Mutating an antibody Fv against a bacterial DUF6894 domain-containing protein

Target, a DUF6894 domain-containing protein: MPIFFIHSRRGGEIVRDVEGQELPGLEAAQAAATATVRELLADEIKHAKGPTLEAMIIADENGKELMTVRAKDILPEPLK

Starting Fv, with each chain numbered sequentially: VH: DVQLVESGGGLVQPGGSRKLSCAASGFSFSIYGMHWVRQAPEKGLEWVAYIRLSESSKYYADTVKGRFTISRDNPKNTLFLQMTSLRSEDTAMYYCARGSSILYYNYYDLGVWGAGTTVTVSS VL: DIQLTQSPASLAVSLGQRVTISCRASESVRLDNKDYLQWYQQKPGQPPKLLIYAASKLQSGVPARFSGSGSGTDFSLNIHPVEEDDIAMYFCQQSLGRPKTFGGGTKLEIK

Folding the sequences together gives this model.
């Protein structure tokens, strides 16, 4: 099963996912990243601390960026 | 105060099942990866399982793969370990531990530990 | 798996002396100039307690007489001066490789 790395971007900085996740494919990695964005945004709404999450970046084991999941694109229309 | 409290241990026969719980308080549970680590009597520490922020990202030691299931209920701030097909070598103190928040440094250090709950597998 | 070998397995020292505990990794635990190596203290009947993370960074609330050093594959925990409260097992742990692993532990006693 391929390994995907899901990094996050906040305040212009990248926090690297050094562990990675074994997932069946990019579609599954996108679903995992989307779920993570939702959890982080919900926490930010409750606590309003620090720089806001901007995006999560999905990369392969060689560091190639495959997809970016932007926090803006996950929010429901009334919250944008 | 940040706190982790395990429960659900006890005596169980070989082949039996047991579900451990870990109640978390004092922090934003849903943004931390969570771990189970065990320690057999008079032995070292063995990592058992890890769950990221959601149910889609779970990892297991080979010694428990296929027998143990880690899960979490974020609204209830609770981590679980469902154990099945228990063996005598599963006898240990089971700790839950909080990993790193993915919002900050991610060294995957285990900075908060519960006091543990003992599982004894004997015939 | 990245194996961690600690030495010595046990030692006894006098109060006030210096202790150095070694941890060697079978593969580098360094990525992007960061070392993914932690040290834990475990007193009898208690859970492990994080002392040092990222090889050399002192966890909040841990006395400055504890320090960590090393990089890549070779790491040390230093305790100076040793106090009675330091009687415990000490474990290193790597968090870069999969699975995460612990060293076999070092038992510290006071003469």
């Amino acid at each position: 099963m391929p390994i995907f790395f899901i990094h996050s971007r906040r305040g212009g900085e990248i926090v690297r996912d050094v562990e990675g996740q074994e997932l069946p494919g990019l579609e599954a990695a996108q679903a995992a990243a989307t779920a993570t964005v939702r959890e982080l945004l919900a926490d930010e709404i409750k606590h309003a601390k620090g720089p806001t999450l901007e995006a999560m970046i999905i990369a392969d084991e060689n560091g190639k960026e495959l997809m970016t999941v932007r926090a803006k694109d996950i929010l429901p229309e009334p919250l944008k | 105060d940040v706190q982790l409290v395990e429960s659900g241990g006890g005596l169980v026969q070989p082949g039996g099942s047991r579900k451990l719980s870990c109640a978390a308080s004092g922090f934003s549970f849903s943004i931390y990866g969570m771990h189970w680590v065990r320690q057999a009597p008079e032995k070292g520490l063995e990592w058992v399982a890890y769950i990221r922020l959601s149910e889609s990202s779970k990892y297991y030691a080979d010694t428990v793969k296929g027998r143990f299931t880690i899960s979490r209920d974020n609204p209830k701030n609770t981590l679980f370990l469902q154990m099945t097909s228990l063996r005598s070598e599963d006898t240990a103190m089971y700790y839950c531990a909080r990993g790193s928040s993915i919002l900050y440094y991610n060294y995957y250090d285990l900075g908060v530990w519960g006091a543990g709950t003992t599982v004894t597998v004997s015939s | 798996d990245i194996q961690l070998t600690q030495s010595p397995a046990s030692l006894a020292v006098s109060l006030g002396q210096r202790v150095t505990i070694s941890c060697r990794a079978s593969e580098s635990v360094r990525l992007d100039n960061k070392d993914y190596l932690q040290w834990y203290q475990q007193k009898p009947g208690q859970p492990p307690k994080l002392l040092i993370y990222a090889a050399s960074k002192l966890q909040s609330g841990v006395p400055a007489r504890f320090s960590g050093s090393g990089s890549g594959t070779d790491f040390s925990l230093n305790i100076h001066p040793v106090e009675e409260d330091d009687i415990a097992m000490y474990f290193c742990q790597q968090s870069l490789g999969r699975p995460k692993t612990f060293g076999g532990g070092t038992k510290l006693e006071i003469k």

All structures and binding effects described here are computed rather than measured.

1. Under heavy Y108T/D109G, the interface with the target is predicted to become stronger. The starting Fv has no reliable placement on the target, so there are no earlier contacts to compare. Neither new CDR-H3 residue touches the target consistently. The benefit may come through the shape or flexibility of the loop, but the contacts do not explain it. This design becomes the current lead.

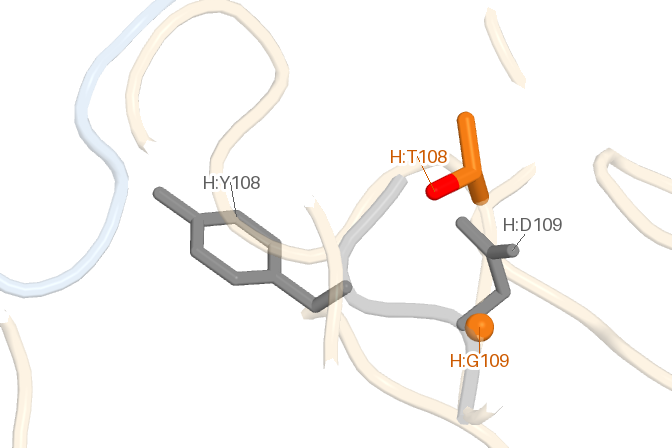
Heavy Y108T/D109G, with the old binder laid onto the new pose; close-ups show old side chains in gray, new ones in orange and target residues in blue, though none is near enough here. Here and below, any dashes link polar atoms that lie close in one sampled model; a bond that most other predictions lack is treated as absent in the text.

2. Applied to the current lead, heavy S57F/light D32P disfavors predicted binding. In the lead, heavy S57 in CDR-H2 hydrogen-bonds to target Q21, and light D32 in CDR-L1 forms a salt bridge with target R16. Neither replacement side chain can make those bonds, and the mutant cannot be placed with confidence. Either mutation could be responsible, and both are dropped.

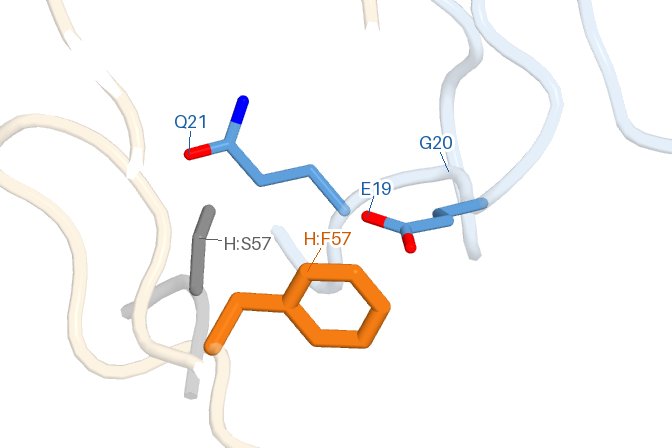
Heavy S57F beside target E19, G20 and Q21.

3. Evaluating heavy S57A suggests better predicted binding to the target. Alanine gives up the hydrogen bond to target Q21 and rests against that residue instead. Nearby, heavy R52 trades a bond to the backbone of target G20 for a salt bridge with target E19, which light R98 no longer touches. A small nonpolar side chain may let CDR-H2 settle into better charge pairing. The mutation is kept.

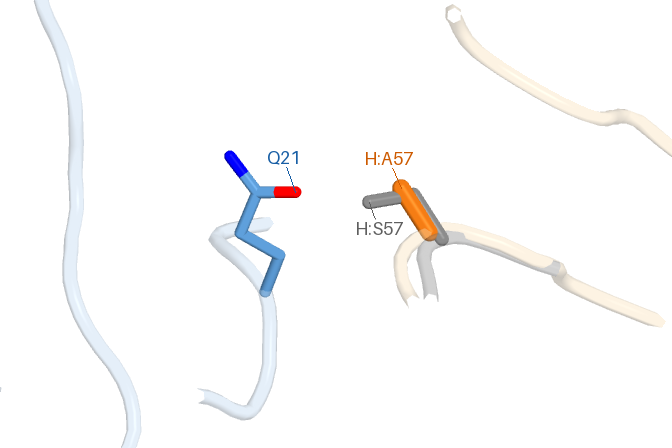
Heavy S57A beside target Q21.

4. The heavy Y105T design is predicted to be a worse binder than the current lead. This CDR-H3 tyrosine hydrogen-bonds to the backbone of target I6 and lies against target R16 and D17, whereas threonine only grazes the surface. Heavy L103 and Y104 also lose their bonds to target S8 and R10, respectively. The long aromatic side chain probably helps seat the surrounding loop, and it stays.

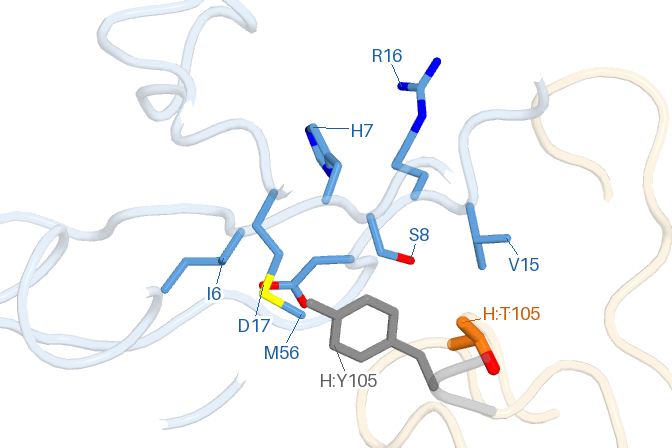
Heavy Y105T among target I6, S8, V15, R16 and D17.

5. The predicted effect of heavy A57K/Y59L on target engagement is a large reduction. In the lead, heavy A57 touches target Q21, while heavy Y59 lies against target E19 and hydrogen-bonds to the backbone of target G20. The mutant has no dependable binding pose. Lysine may be too long for its site, and leucine lacks tyrosine's ring and hydroxyl, but their effects cannot be separated. Neither is carried forward.

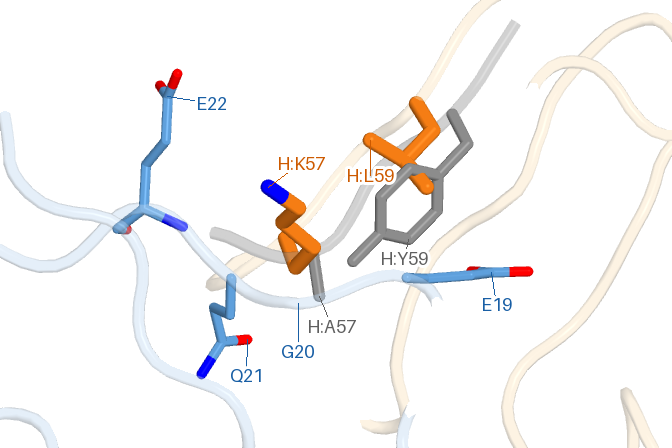
Heavy A57K/Y59L with target E19, G20, Q21 and E22.

6. Under heavy S28T, the interface is expected to become neither stronger nor weaker. Serine and threonine both carry a hydroxyl, and either one hydrogen-bonds to target D43 from this CDR-H1 position. The extra methyl group appears to add little, so the current lead keeps serine.

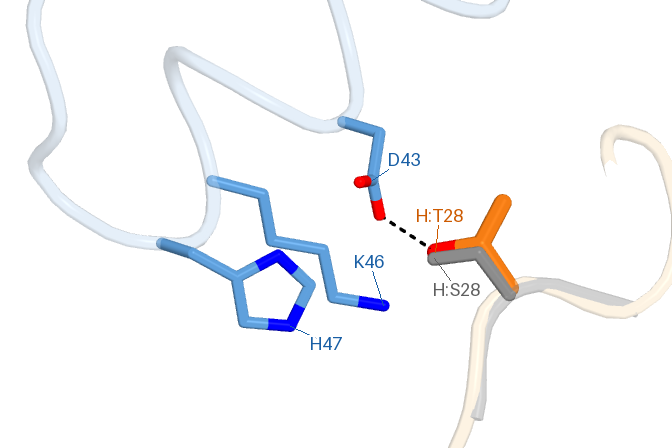
Heavy S28T near target D43, K46 and H47.

7. Applied to the current lead, heavy S28D/light Y36I strongly disfavors predicted binding. Heavy S28 hydrogen-bonds to target D43, while light Y36 in CDR-L1 only brushes target R16. With both mutated, no convincing pose emerges. Repulsion between the new aspartate and target D43 is a plausible cause, though losing the tyrosine could also disturb the light chain's loop. The pair is discarded.

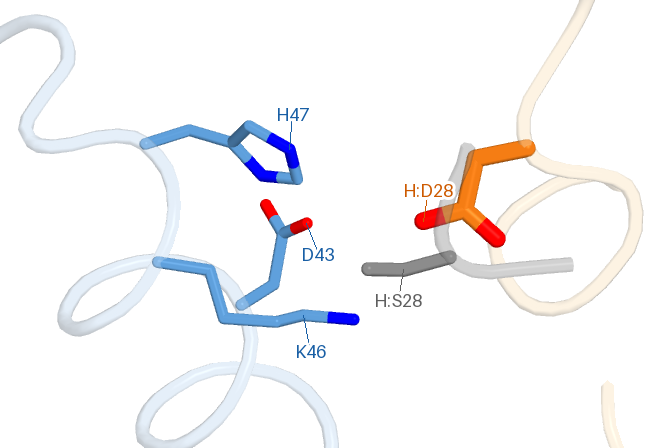
Heavy S28D near target D43, K46 and H47.

8. Modelling heavy L103D/light K34L suggests essentially unchanged binding. In CDR-H3, aspartate keeps leucine's backbone hydrogen bond to target S8 and its contact with target L40, and adds a salt bridge with target R10. In CDR-L1, replacing light K34 removes a salt bridge with target E13, and heavy R52 also loses its bridge to target E19. The gains and losses may cancel, which is why a new salt bridge must be weighed against the whole interface. The lead is unchanged.

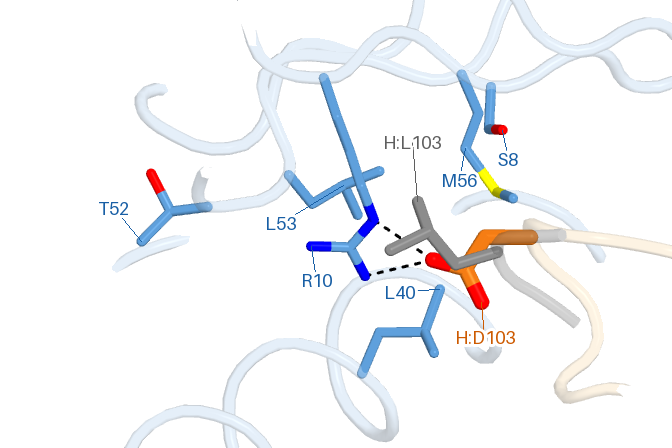
Heavy L103D among target S8, R10, L40 and M56.

9. The heavy S30R/I102P design is predicted to be a far better binder than the current lead. In CDR-H1, arginine turns a hydrogen bond with target E39 into a salt bridge. In CDR-H3, proline gives up isoleucine's packing against target T36 and L40, and its neighbors shift. Heavy L103 leaves target S8 and R10 for T36, while heavy Y104 exchanges its bond to target R10 for one to the backbone of target I6 and gains contact with target D17. The charge pair, the reshaped loop or both could account for the gain. Both mutations join the lead.

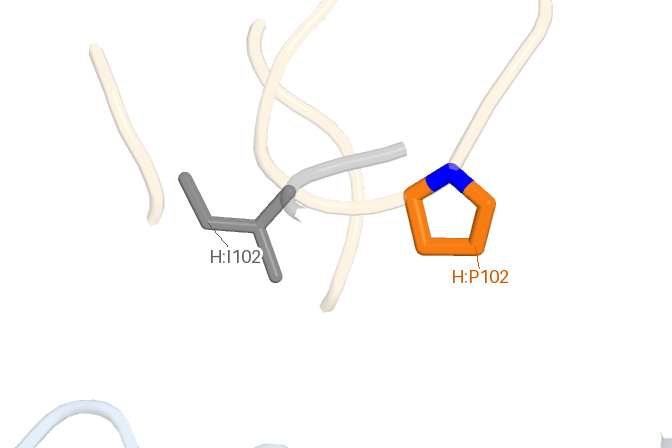
Heavy I102P, with the old binder laid onto the new pose and no target residue close enough to draw.

10. With heavy N106S, predicted target engagement is reduced relative to the current lead. This CDR-H3 asparagine sits against target V18 and hydrogen-bonds to target E19. Serine loses the bond here and only skims target V18, suggesting that it is too short to fill the site. Heavy P102 and Y105 gain contacts, but heavy I31 loses its packing against target L40. Asparagine is retained.

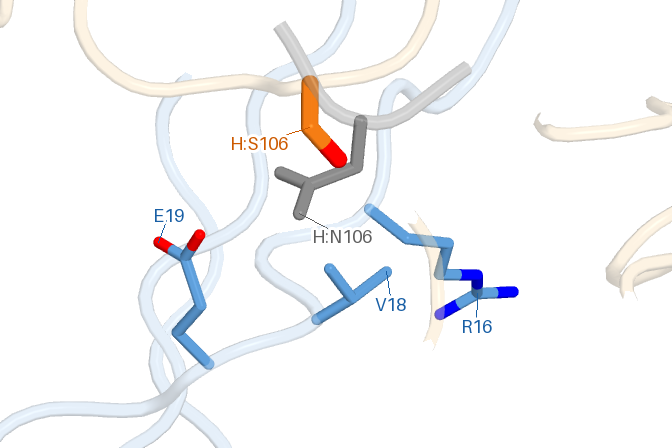
Heavy N106S beside target R16, V18 and E19.

11. Under heavy I31H, the interface is predicted to become much weaker. The CDR-H1 isoleucine nestles against E39, L40 and D43 on a target helix. Histidine still touches both acidic residues and adds a hydrogen bond to target E39, but loses target L40. A polar ring seems a poor substitute for an aliphatic side chain next to that leucine. The mutation is dropped.

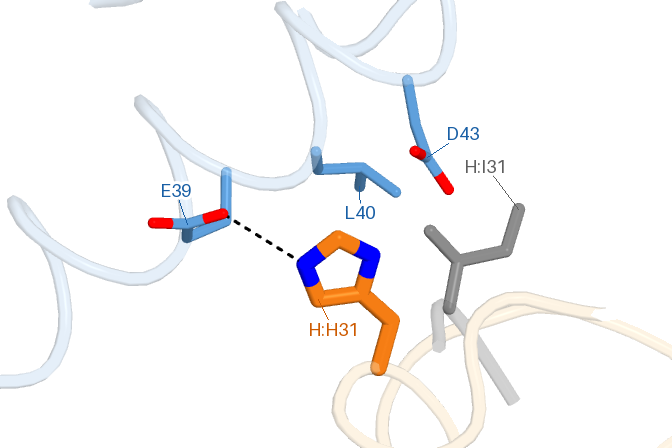
Heavy I31H with target E39, L40 and D43.

12. Applied to the current lead, heavy R52N strongly disfavors modelled binding. From CDR-H2, the arginine forms salt bridges with target D17 and E19. Asparagine is shorter and neutral, and makes only a glancing contact with target Q21. This acidic target loop appears to need arginine's reach and positive charge, so heavy R52 stays.

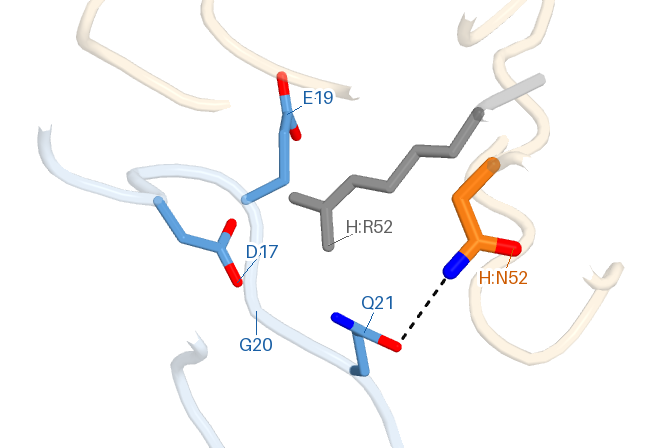
Heavy R52N with target D17, E19, G20 and Q21.

13. Evaluating heavy I31V suggests better predicted binding. Valine preserves isoleucine's packing against target E39, L40 and D43, and light K34 gains a hydrogen bond to the backbone of target I14. Taken with the histidine result, this suggests that the site prefers a compact aliphatic residue, perhaps because it lets the whole Fv sit more snugly. The mutation enters the lead.

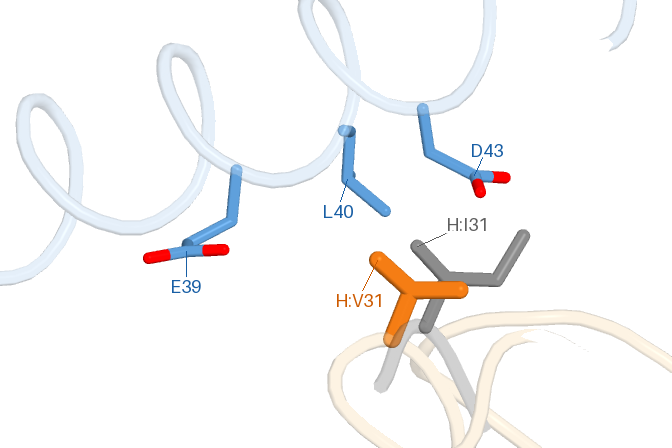
Heavy I31V with target E39, L40 and D43.

14. The heavy S28T/light L31Y design is expected to be a worse binder than the current lead. Heavy S28 now hydrogen-bonds to both target D43 and H47, and threonine keeps only the D43 bond. In CDR-L1, tyrosine retains leucine's contact with target R16 and adds target V18, but heavy V31, Y59 and Y104 each lose some packing. Heavy S28T was neutral in an earlier lead, but its surroundings have changed, so the decline cannot be assigned to light L31Y alone. Neither is kept.

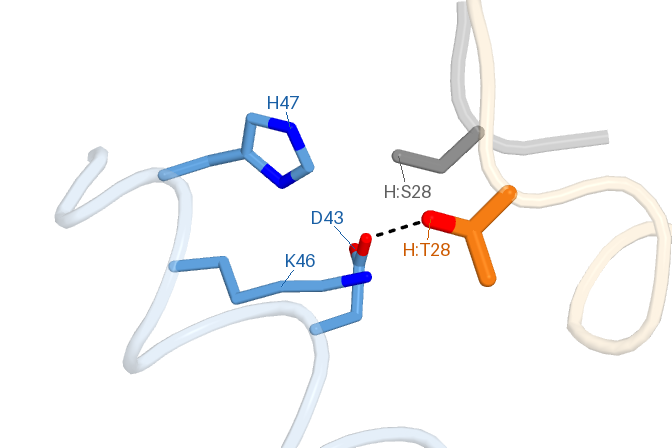
Heavy S28T beside target D43, K46 and H47.

15. The computed effect of heavy L53M/N106S on target engagement is a large reduction. At heavy position 53 in CDR-H2, leucine and methionine alike scarcely reach target T36. Heavy S106 holds the hydrogen bond to target E19 this time, but again loses the packing against target V18. That shared loss may matter in both serine designs, though it does not explain the larger drop here, where heavy Y104 and Y105 also rearrange their contacts. The lead stands.

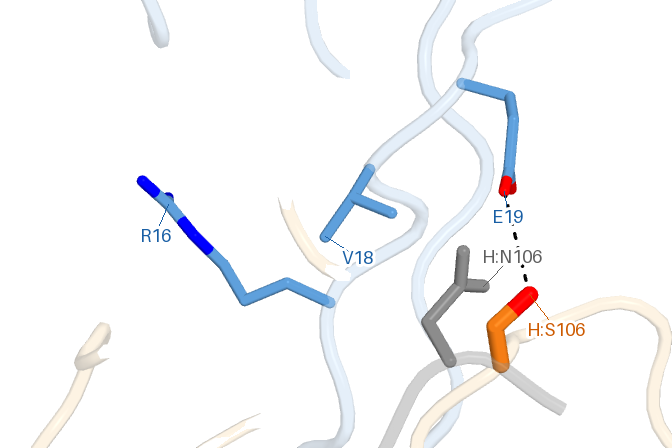
Heavy N106S near target R16, V18 and E19.

16. Under light R30L, the interface is predicted to become weaker. Neither side chain makes lasting contact with the target from this CDR-L1 position, so direct contacts do not explain the result. Packing shifts elsewhere, with heavy V31 losing target L40 and heavy Y104 losing target V15 and R16, which may reflect an indirect effect on the pose. Arginine is retained.

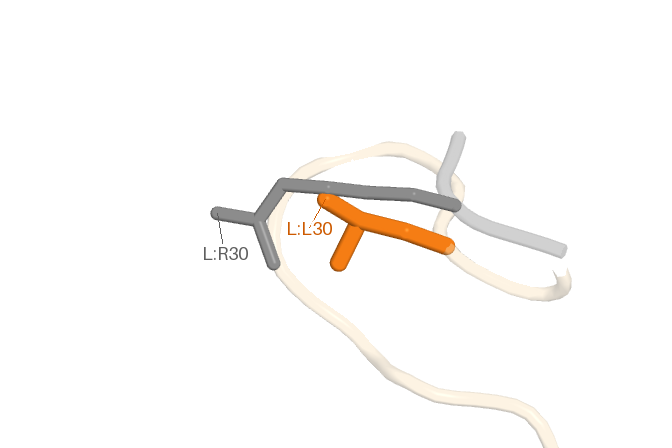
Light R30L, with no target residue close enough to draw.

The best design overall is design 13, which carries heavy S30R/I31V/S57A/I102P/Y108T/D109G and an unchanged light chain. Its interface is modelled with confidence, and it is predicted to bind far better than the starting Fv.

Final sequence: VH: DVQLVESGGGLVQPGGSRKLSCAASGFSFRVYGMHWVRQAPEKGLEWVAYIRLSESAKYYADTVKGRFTISRDNPKNTLFLQMTSLRSEDTAMYYCARGSSPLYYNYTGLGVWGAGTTVTVSS VL: DIQLTQSPASLAVSLGQRVTISCRASESVRLDNKDYLQWYQQKPGQPPKLLIYAASKLQSGVPARFSGSGSGTDFSLNIHPVEEDDIAMYFCQQSLGRPKTFGGGTKLEIK

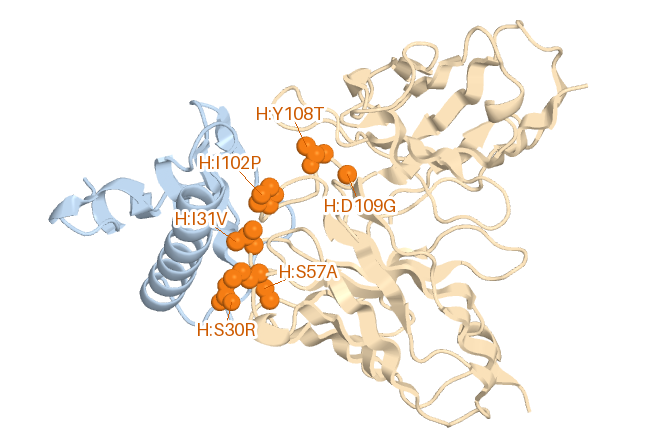
The whole final complex, with the target in pale blue, the binder in pale orange and side chains that differ from the start as orange spheres.

The predictions favor a binder that complements this target's exposed charges. Heavy R52 pairs with target D17 and E19, heavy R30 with target E39, light K100 with target E19, light K34 with target E13, and light D32 with target R16. The evidence is clearest for heavy R52, whose replacement alone sharply weakens predicted binding.

Along the target helix, they favor a small hydroxyl side chain at heavy 28 for target D43 and H47, and a compact aliphatic one at heavy 31 for target L40. Heavy L103, following proline at heavy 102, covers target T36 and L40. Across target V15 to Q21, the favored design uses tyrosines at heavy 50, 59, 104 and 105, which supply packing and, in most cases, hydrogen bonds. It also has asparagine at heavy 106 to reach both target V18 and E19, and alanine at heavy 57 against target Q21. Light L31 and Y36 add packing against target R16 and V18.

The predictions argue against shortening heavy R52, Y105 or N106, placing histidine at heavy 31, or changing light R30 to leucine despite its lack of steady contacts. Bulky residues at heavy 57 and an acid at heavy 28 also look unfavorable, although each appears only alongside another mutation.